Biochemist: A lone tryptophan sits among the aromatic residues of this site, on a RimI-like ribosomal protein S18 acetylase from Bacteroidota.

The target sequence is: MVLVEATAQQFPIIRELAYKIWPHTYGATHSQESLDYMLGTFYALSALEQQKEQGHVFILAQKADTFIGFVSYELHAEGSLATKIHKLYVLPEVQGTGVGKALVAYVIHQAKVHHDTTLYLNVNKQNSAISFYKKNGFEIIKDIVIDIGAGFIMDDYVMELIL

The starting minibinder, 75 residues long, is: QESAEEIVINDYLDEILELKDKKALQRAMFEAVRFGLKHPDAFERVAKRKDFSPAKRKVLEQVIELYDYVIRYSN

Structure prediction before any mutation:
């Protein structure tokens, strides 16, 4: 398995992965119509390009000729000594095989090399990945609720890893 | 003074202001944000305008919040 930094030309691959993964992660709590609008907006190529421009780094996980997951992170988030993981997704068929752990380990290494002291992320309270993050040393430090309008409520935990 | 892209963004704001159906409102909100993401300079210019009614200003603020969420916080 190889971890590579995604180029802007590879953002369609990230979008395709999100479209495959999101129904499995969120389909029990969101309608297909809502998922389509969120995916179409959050993973619009122009959105990914602007995130890259703001300092988000995208890493693809590749096994042979197949891309199987990705992570995005931001060093020194909000001018702090904290690295934020923005996105972490692995295809359902390879979950539990160590791909997610390898992606997190990559971000931990980058954070340490760049002198950040913590890693943090937002995760939906109903996301099964919370147990994965706990096993990797993250702790829940607060609740966050974001009303983004039109009936969309993002009900998340903030989880933190002290490096 | 107003670009074609600014006119389209304003039309989305007017549409959102009049919508009552939740699904139609969600669709229009995401469409406005997606258009703004393709035209960030026009979106910024509309976001800075001061000549909107209080109701239209509230709609603009909601669209800006979703836009910022997409860029800064979306998973």

How is each swap judged?

Structural biologist: Structures and outcomes are computed, not measured, with every effect resting on a structure predictor's interface score. Each round is compared with the reference, the best design so far.

Biochemist: What does serine 74 to glycine do, in the binder's tail?

Structural biologist: It ranks worse. The backbone hydrogen bond to target Lys87 survives, but the contact with target Phe42 goes, so even this small side chain seems useful.

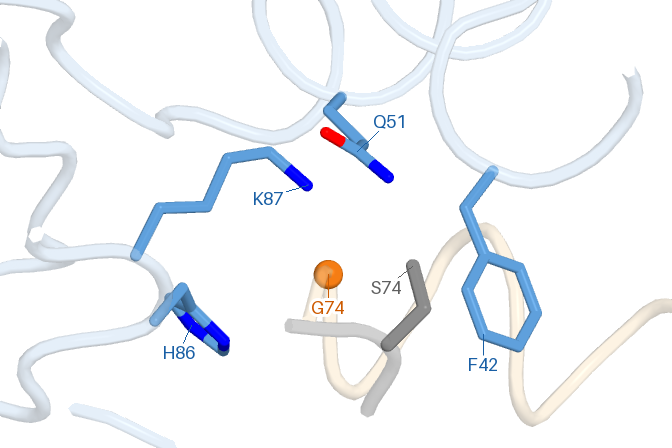
Serine 74 to glycine, with the old side chain gray, the new residue orange, and target Phe42, Gln51, His86 and Lys87 blue. Dashes in these pictures mark polar contacts in a single prediction; some don't hold up in repeat predictions, and the text doesn't count them.

Biochemist: And lysine 22 to arginine, in helix 2?

Structural biologist: It is predicted to be neutral and is not kept. Lysine has no stable partner, and arginine only grazes target Ala150 and Gly151. Binder Lys23 and Leu25 lose contacts at no apparent net cost.

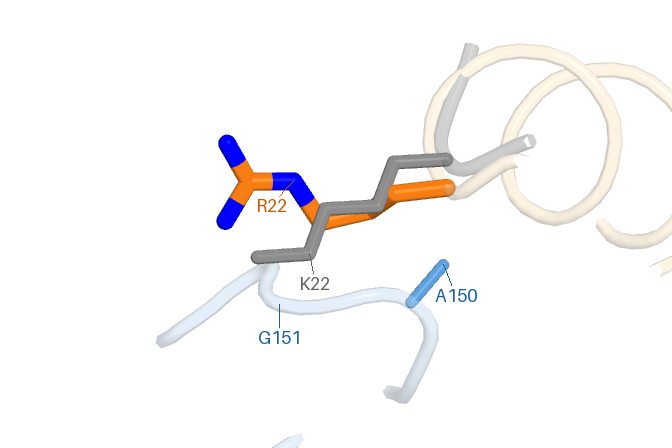
Lysine 22 to arginine, beside target Ala150 and Gly151.

Biochemist: Tyrosine 73 to phenylalanine, in helix 4?

Structural biologist: That is far inferior by the score. Both rings merely brush target Glu78 and Lys84, but the tail loses backbone hydrogen bonds to target Lys87 and Tyr43. Removing the hydroxyl may unsettle it indirectly.

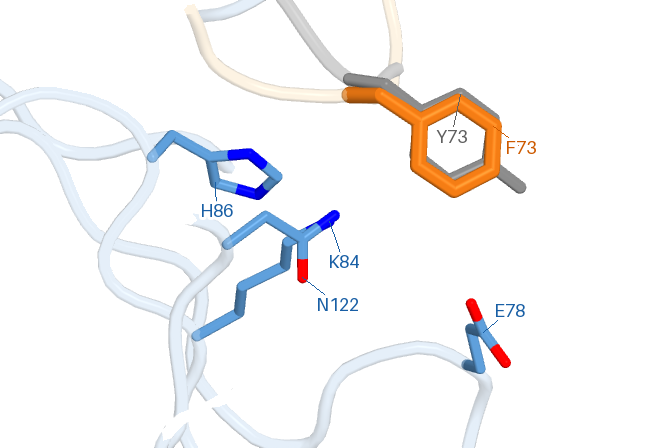
Tyrosine 73 to phenylalanine, near target Glu78, Lys84, His86 and Asn122.

Biochemist: What about glutamine 26 to glycine with tyrosine 73 to glutamate?

Structural biologist: The pair ranks level, so the reference stays. Glutamate forms a salt bridge with target Lys84 but lies near the like-charged target Glu78. Helix 2 meanwhile loses packing against target Phe152 and Ala150, so gains and losses may cancel.

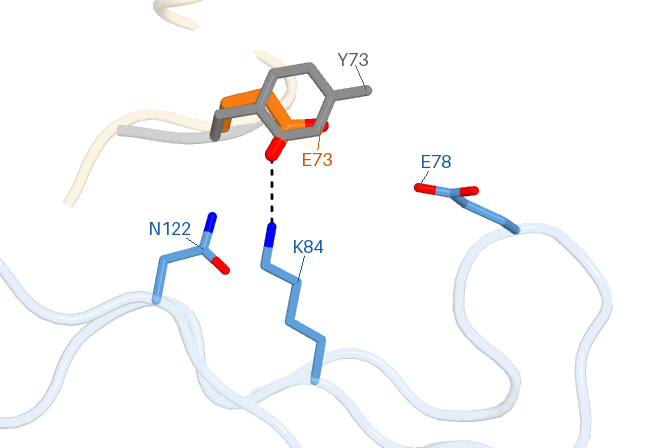
Tyrosine 73 to glutamate, near target Glu78, Lys84 and Asn122.

Biochemist: Leucine 37 to glutamate, in helix 2?

Structural biologist: It ranks far worse, with no reliable placement of the binder. Leucine rests against target Ala47 while its backbone bonds to target Gln50. A charge is probably costly to bury there.

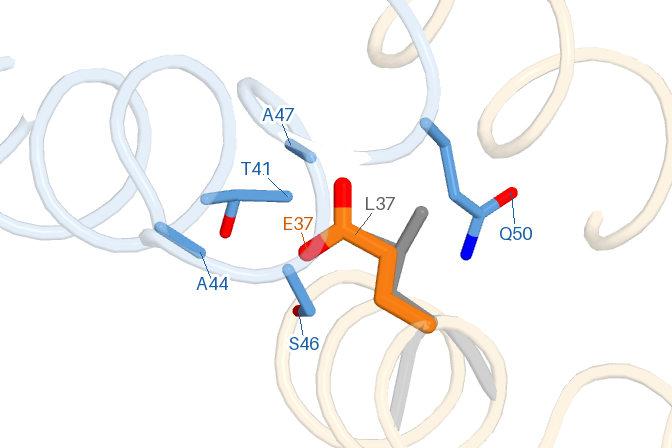
Leucine 37 to glutamate, overlaid on the earlier pose near target Ala47 and Gln50.

Biochemist: Valine 33 to asparagine, one turn back?

Structural biologist: This is predicted to be strongly deleterious, and the docking becomes uncertain. Valine lies against target Thr41, a contact that apparently suits a nonpolar group better than an amide.

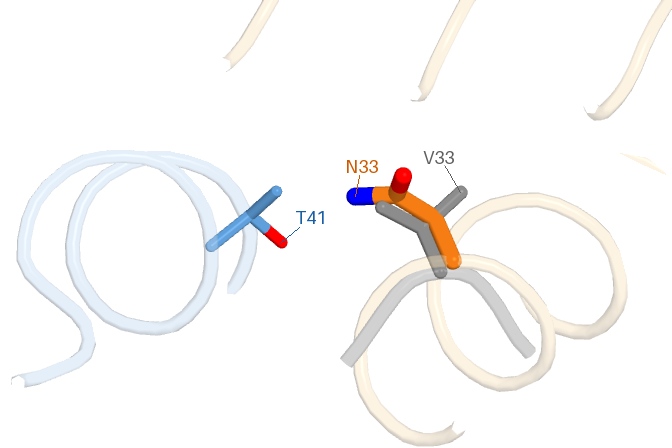
Valine 33 to asparagine, beside target Thr41.

Biochemist: Asparagine 75 to aspartate, at the binder's tip?

Structural biologist: It ranks far worse. Asparagine's backbone bonds to target Tyr43 and Tyr89, whereas the variant has no dependable pose. An added charge beside the terminal carboxylate may be unwelcome among these aromatics.

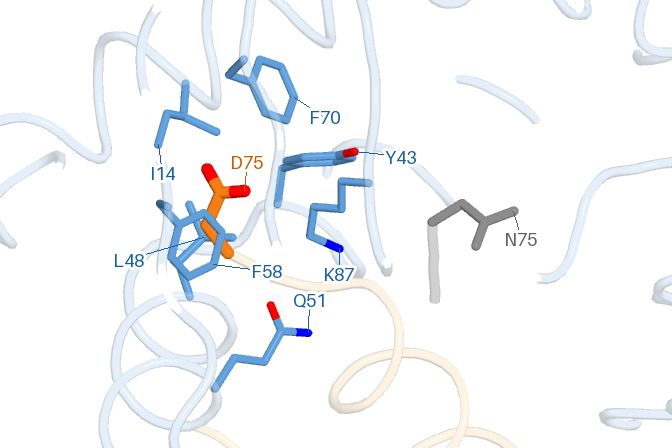
Asparagine 75 to aspartate, overlaid on the earlier pose near target Tyr43, Gln51 and Lys87.

Biochemist: How does valine 70 to isoleucine fare, in helix 4?

Structural biologist: It is inferior by the score. Both residues meet target Thr41 and Phe42 and bond through the backbone to target Gln51, though binder Lys23 loses its salt bridge to target Glu33. Crowding is possible, but the local contacts don't explain the drop.

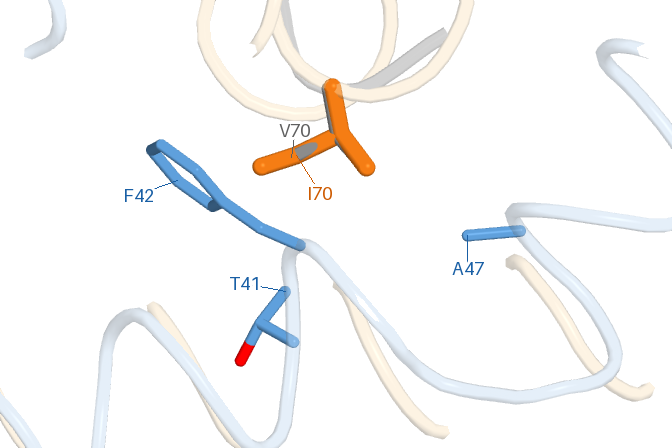
Valine 70 to isoleucine, by target Thr41, Phe42 and Ala47.

Biochemist: Arginine 34 to histidine, plus valine 70 to tyrosine?

Structural biologist: Together they rank far worse, and the binder's position is unresolved. In the reference, binder Arg34 covers target Gly40 and Thr41, and binder Val70 shares that threonine. Tyrosine may be too bulky, but either swap could be responsible.

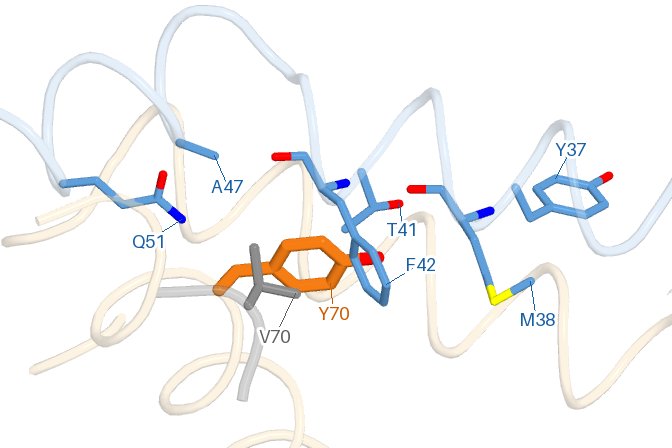
Valine 70 to tyrosine, overlaid on the earlier pose near target Thr41, Phe42 and Gln51.

Biochemist: And leucine 25 to phenylalanine with valine 70 to tyrosine?

Structural biologist: Again far inferior by the score, with no trustworthy pose. Binder Leu25 normally touches target Ala150, where a ring might not fit. Suspicion falls on the tyrosine common to both rounds, though it is never tested alone.

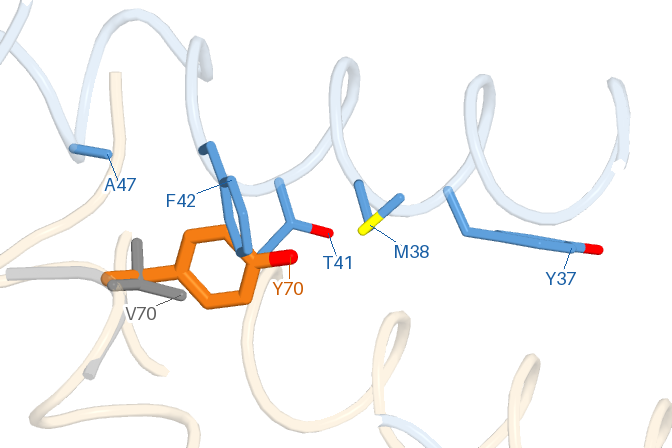
Valine 70 to tyrosine, overlaid on the earlier pose near target Met38, Thr41 and Phe42.

Biochemist: Tyrosine 73 to alanine?

Structural biologist: The swap is predicted to be strongly deleterious, leaving the binder without a convincing seat. Tyrosine's faint contacts with target Glu78 and Lys84 don't account for so large a loss.

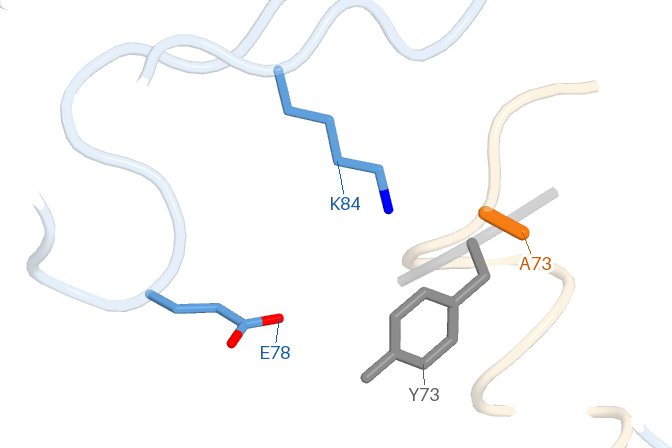
Tyrosine 73 to alanine, near target Glu78 and Lys84.

Biochemist: Methionine 29 to aspartate, in helix 2?

Structural biologist: It ranks far worse, and no clear arrangement emerges. Methionine only skims target Ile148 and Ala150, but these nonpolar neighbours would probably offer a carboxylate little to replace its water.

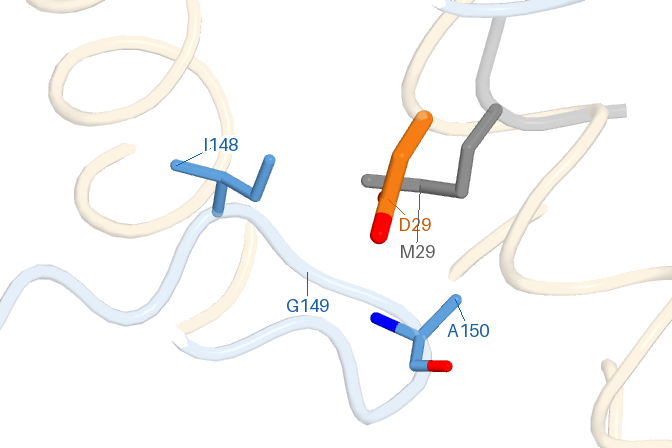
Methionine 29 to aspartate, by target Ile148, Gly149 and Ala150.

Biochemist: What of serine 74 to methionine with asparagine 75 to glutamine?

Structural biologist: That design is far inferior by the score and cannot be placed with confidence. The original tail touches target Phe42 and makes backbone bonds to target Lys87, Tyr43 and Tyr89. Either longer side chain might spoil that fit.

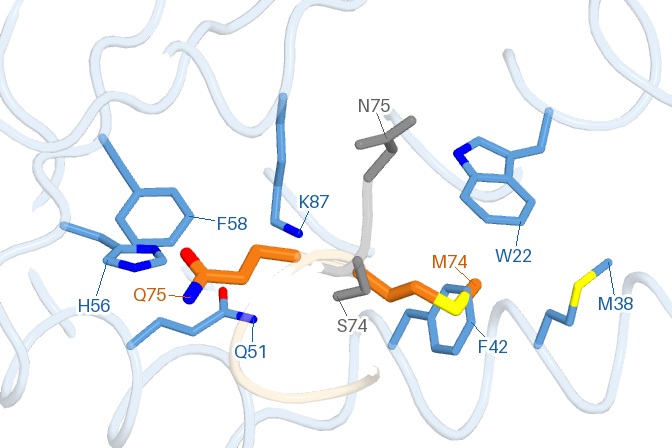
Serine 74 to methionine and asparagine 75 to glutamine, overlaid on the earlier pose near target Trp22, Phe42 and Lys87.

Biochemist: Arginine 27 to leucine and arginine 34 to threonine, both in helix 2?

Structural biologist: They rank far worse. Leucine keeps the contact with target Tyr37 but forfeits the salt bridge to target Glu33, while threonine trades packing for a hydrogen bond to target Thr41. Binder Ser74 also loses its contacts, although binder Asn75 gains target Trp22 and Phe42. Neither swap can be singled out.

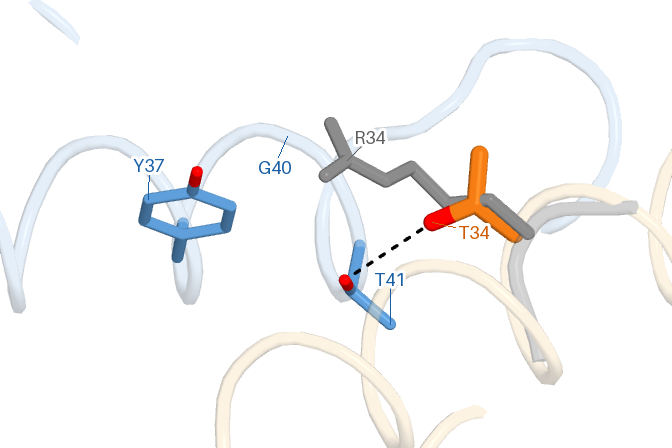
Arginine 34 to threonine, by target Tyr37, Gly40 and Thr41.

Biochemist: Arginine 34 to lysine with proline 40 to arginine?

Structural biologist: This pair is superior by the score and becomes the reference. Lysine preserves the packing against target Gly40 and Thr41. In helix 3, proline hardly reaches target Gln50, whereas arginine lies along it and forms a salt bridge with target Glu53. Binder Phe30 adds contacts with target Thr41 and Phe42, while binder Lys23 loses its bridge. The new charge pair plausibly helps, but its effect isn't isolated.

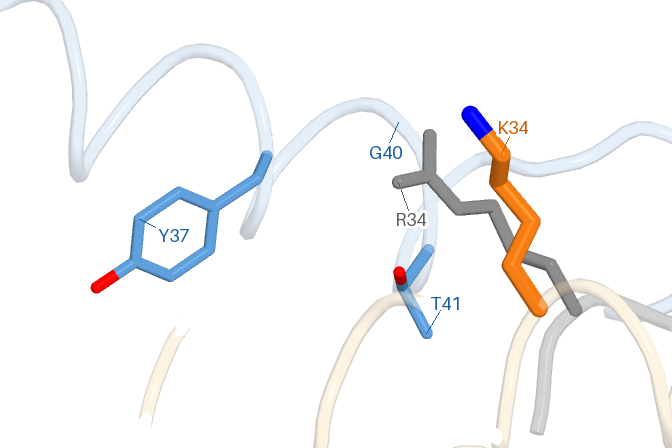
Arginine 34 to lysine, by target Tyr37, Gly40 and Thr41.

Biochemist: Glutamine 62 to glycine, in helix 4?

Structural biologist: It ranks about the same and is not carried forward. Packing against target Ile148 and Gly149 mostly disappears, while binder Ser74 picks up target His86. The glutamine contact looks dispensable.

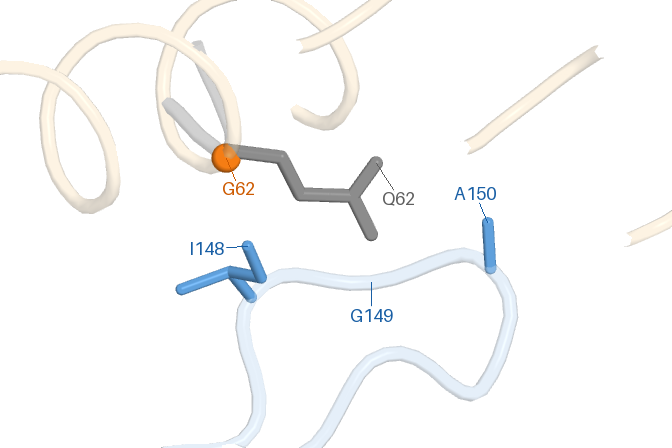
Glutamine 62 to glycine, by target Ile148, Gly149 and Ala150.

Biochemist: Tyrosine 73 to aspartate?

Structural biologist: It is predicted to be beneficial and joins the reference. Glancing contacts with target Lys84, His86 and Asn122 give way to a salt bridge with that lysine, which phenylalanine and alanine cannot form. Glutamate makes the bridge too, but its closeness to target Glu78 or the accompanying glycine swap may mask the benefit.

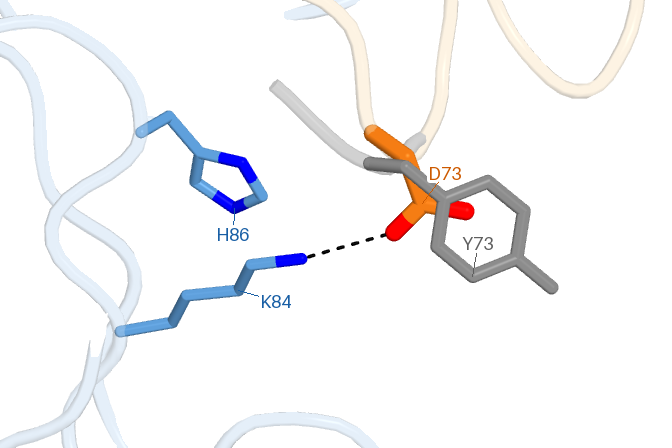
Tyrosine 73 to aspartate, near target Lys84 and His86.

Biochemist: Asparagine 75 to proline?

Structural biologist: It ranks better and is kept. Proline nestles against target Trp22 and Phe42 and retains the backbone bond to target Tyr43. Hydrogen bonds to target Tyr89 and Asn122 go, as do contacts elsewhere with target His86 and Gly40. A compact, nonpolar ring seems to suit this aromatic patch enough to outweigh those losses.

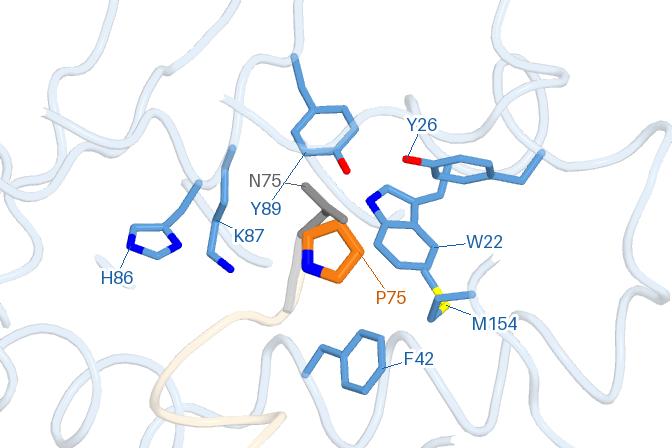
Asparagine 75 to proline, among target Trp22, Tyr26, Phe42 and Tyr89.

Biochemist: Which design is best overall?

Structural biologist: The one carrying Lys34, Arg40, Asp73 and Pro75, which ranks far better than the start: QESAEEIVINDYLDEILELKDKKALQRAMFEAVKFGLKHRDAFERVAKRKDFSPAKRKVLEQVIELYDYVIRDSP

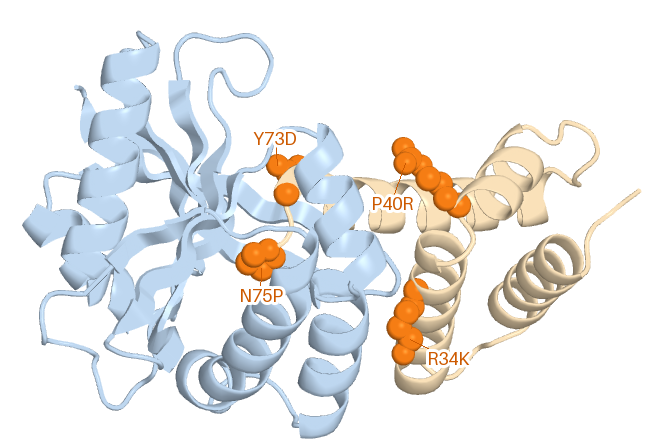
The final complex, with the target pale blue, the binder pale orange and the changed side chains as orange spheres.

Biochemist: So what does this target want from a binder?

Structural biologist: The predictions favor a nonpolar core, with binder Phe30, Val33, Tyr69 and Val70 around target Thr41 and Phe42, and binder Leu37 on target Ala47. Around it they favor complementary charges, pairing binder Arg27, Arg40 and Asp73 with target Glu33, Glu53 and Lys84 respectively. The tail does best with serine at 74 and proline at 75, combining backbone hydrogen bonds with packing against the target's aromatic rings.

On the binder, they disfavor acids at 29, 37 and 75, an amide at 33, phenylalanine or alanine at 73, glycine at 74, and probably anything larger than valine at 70.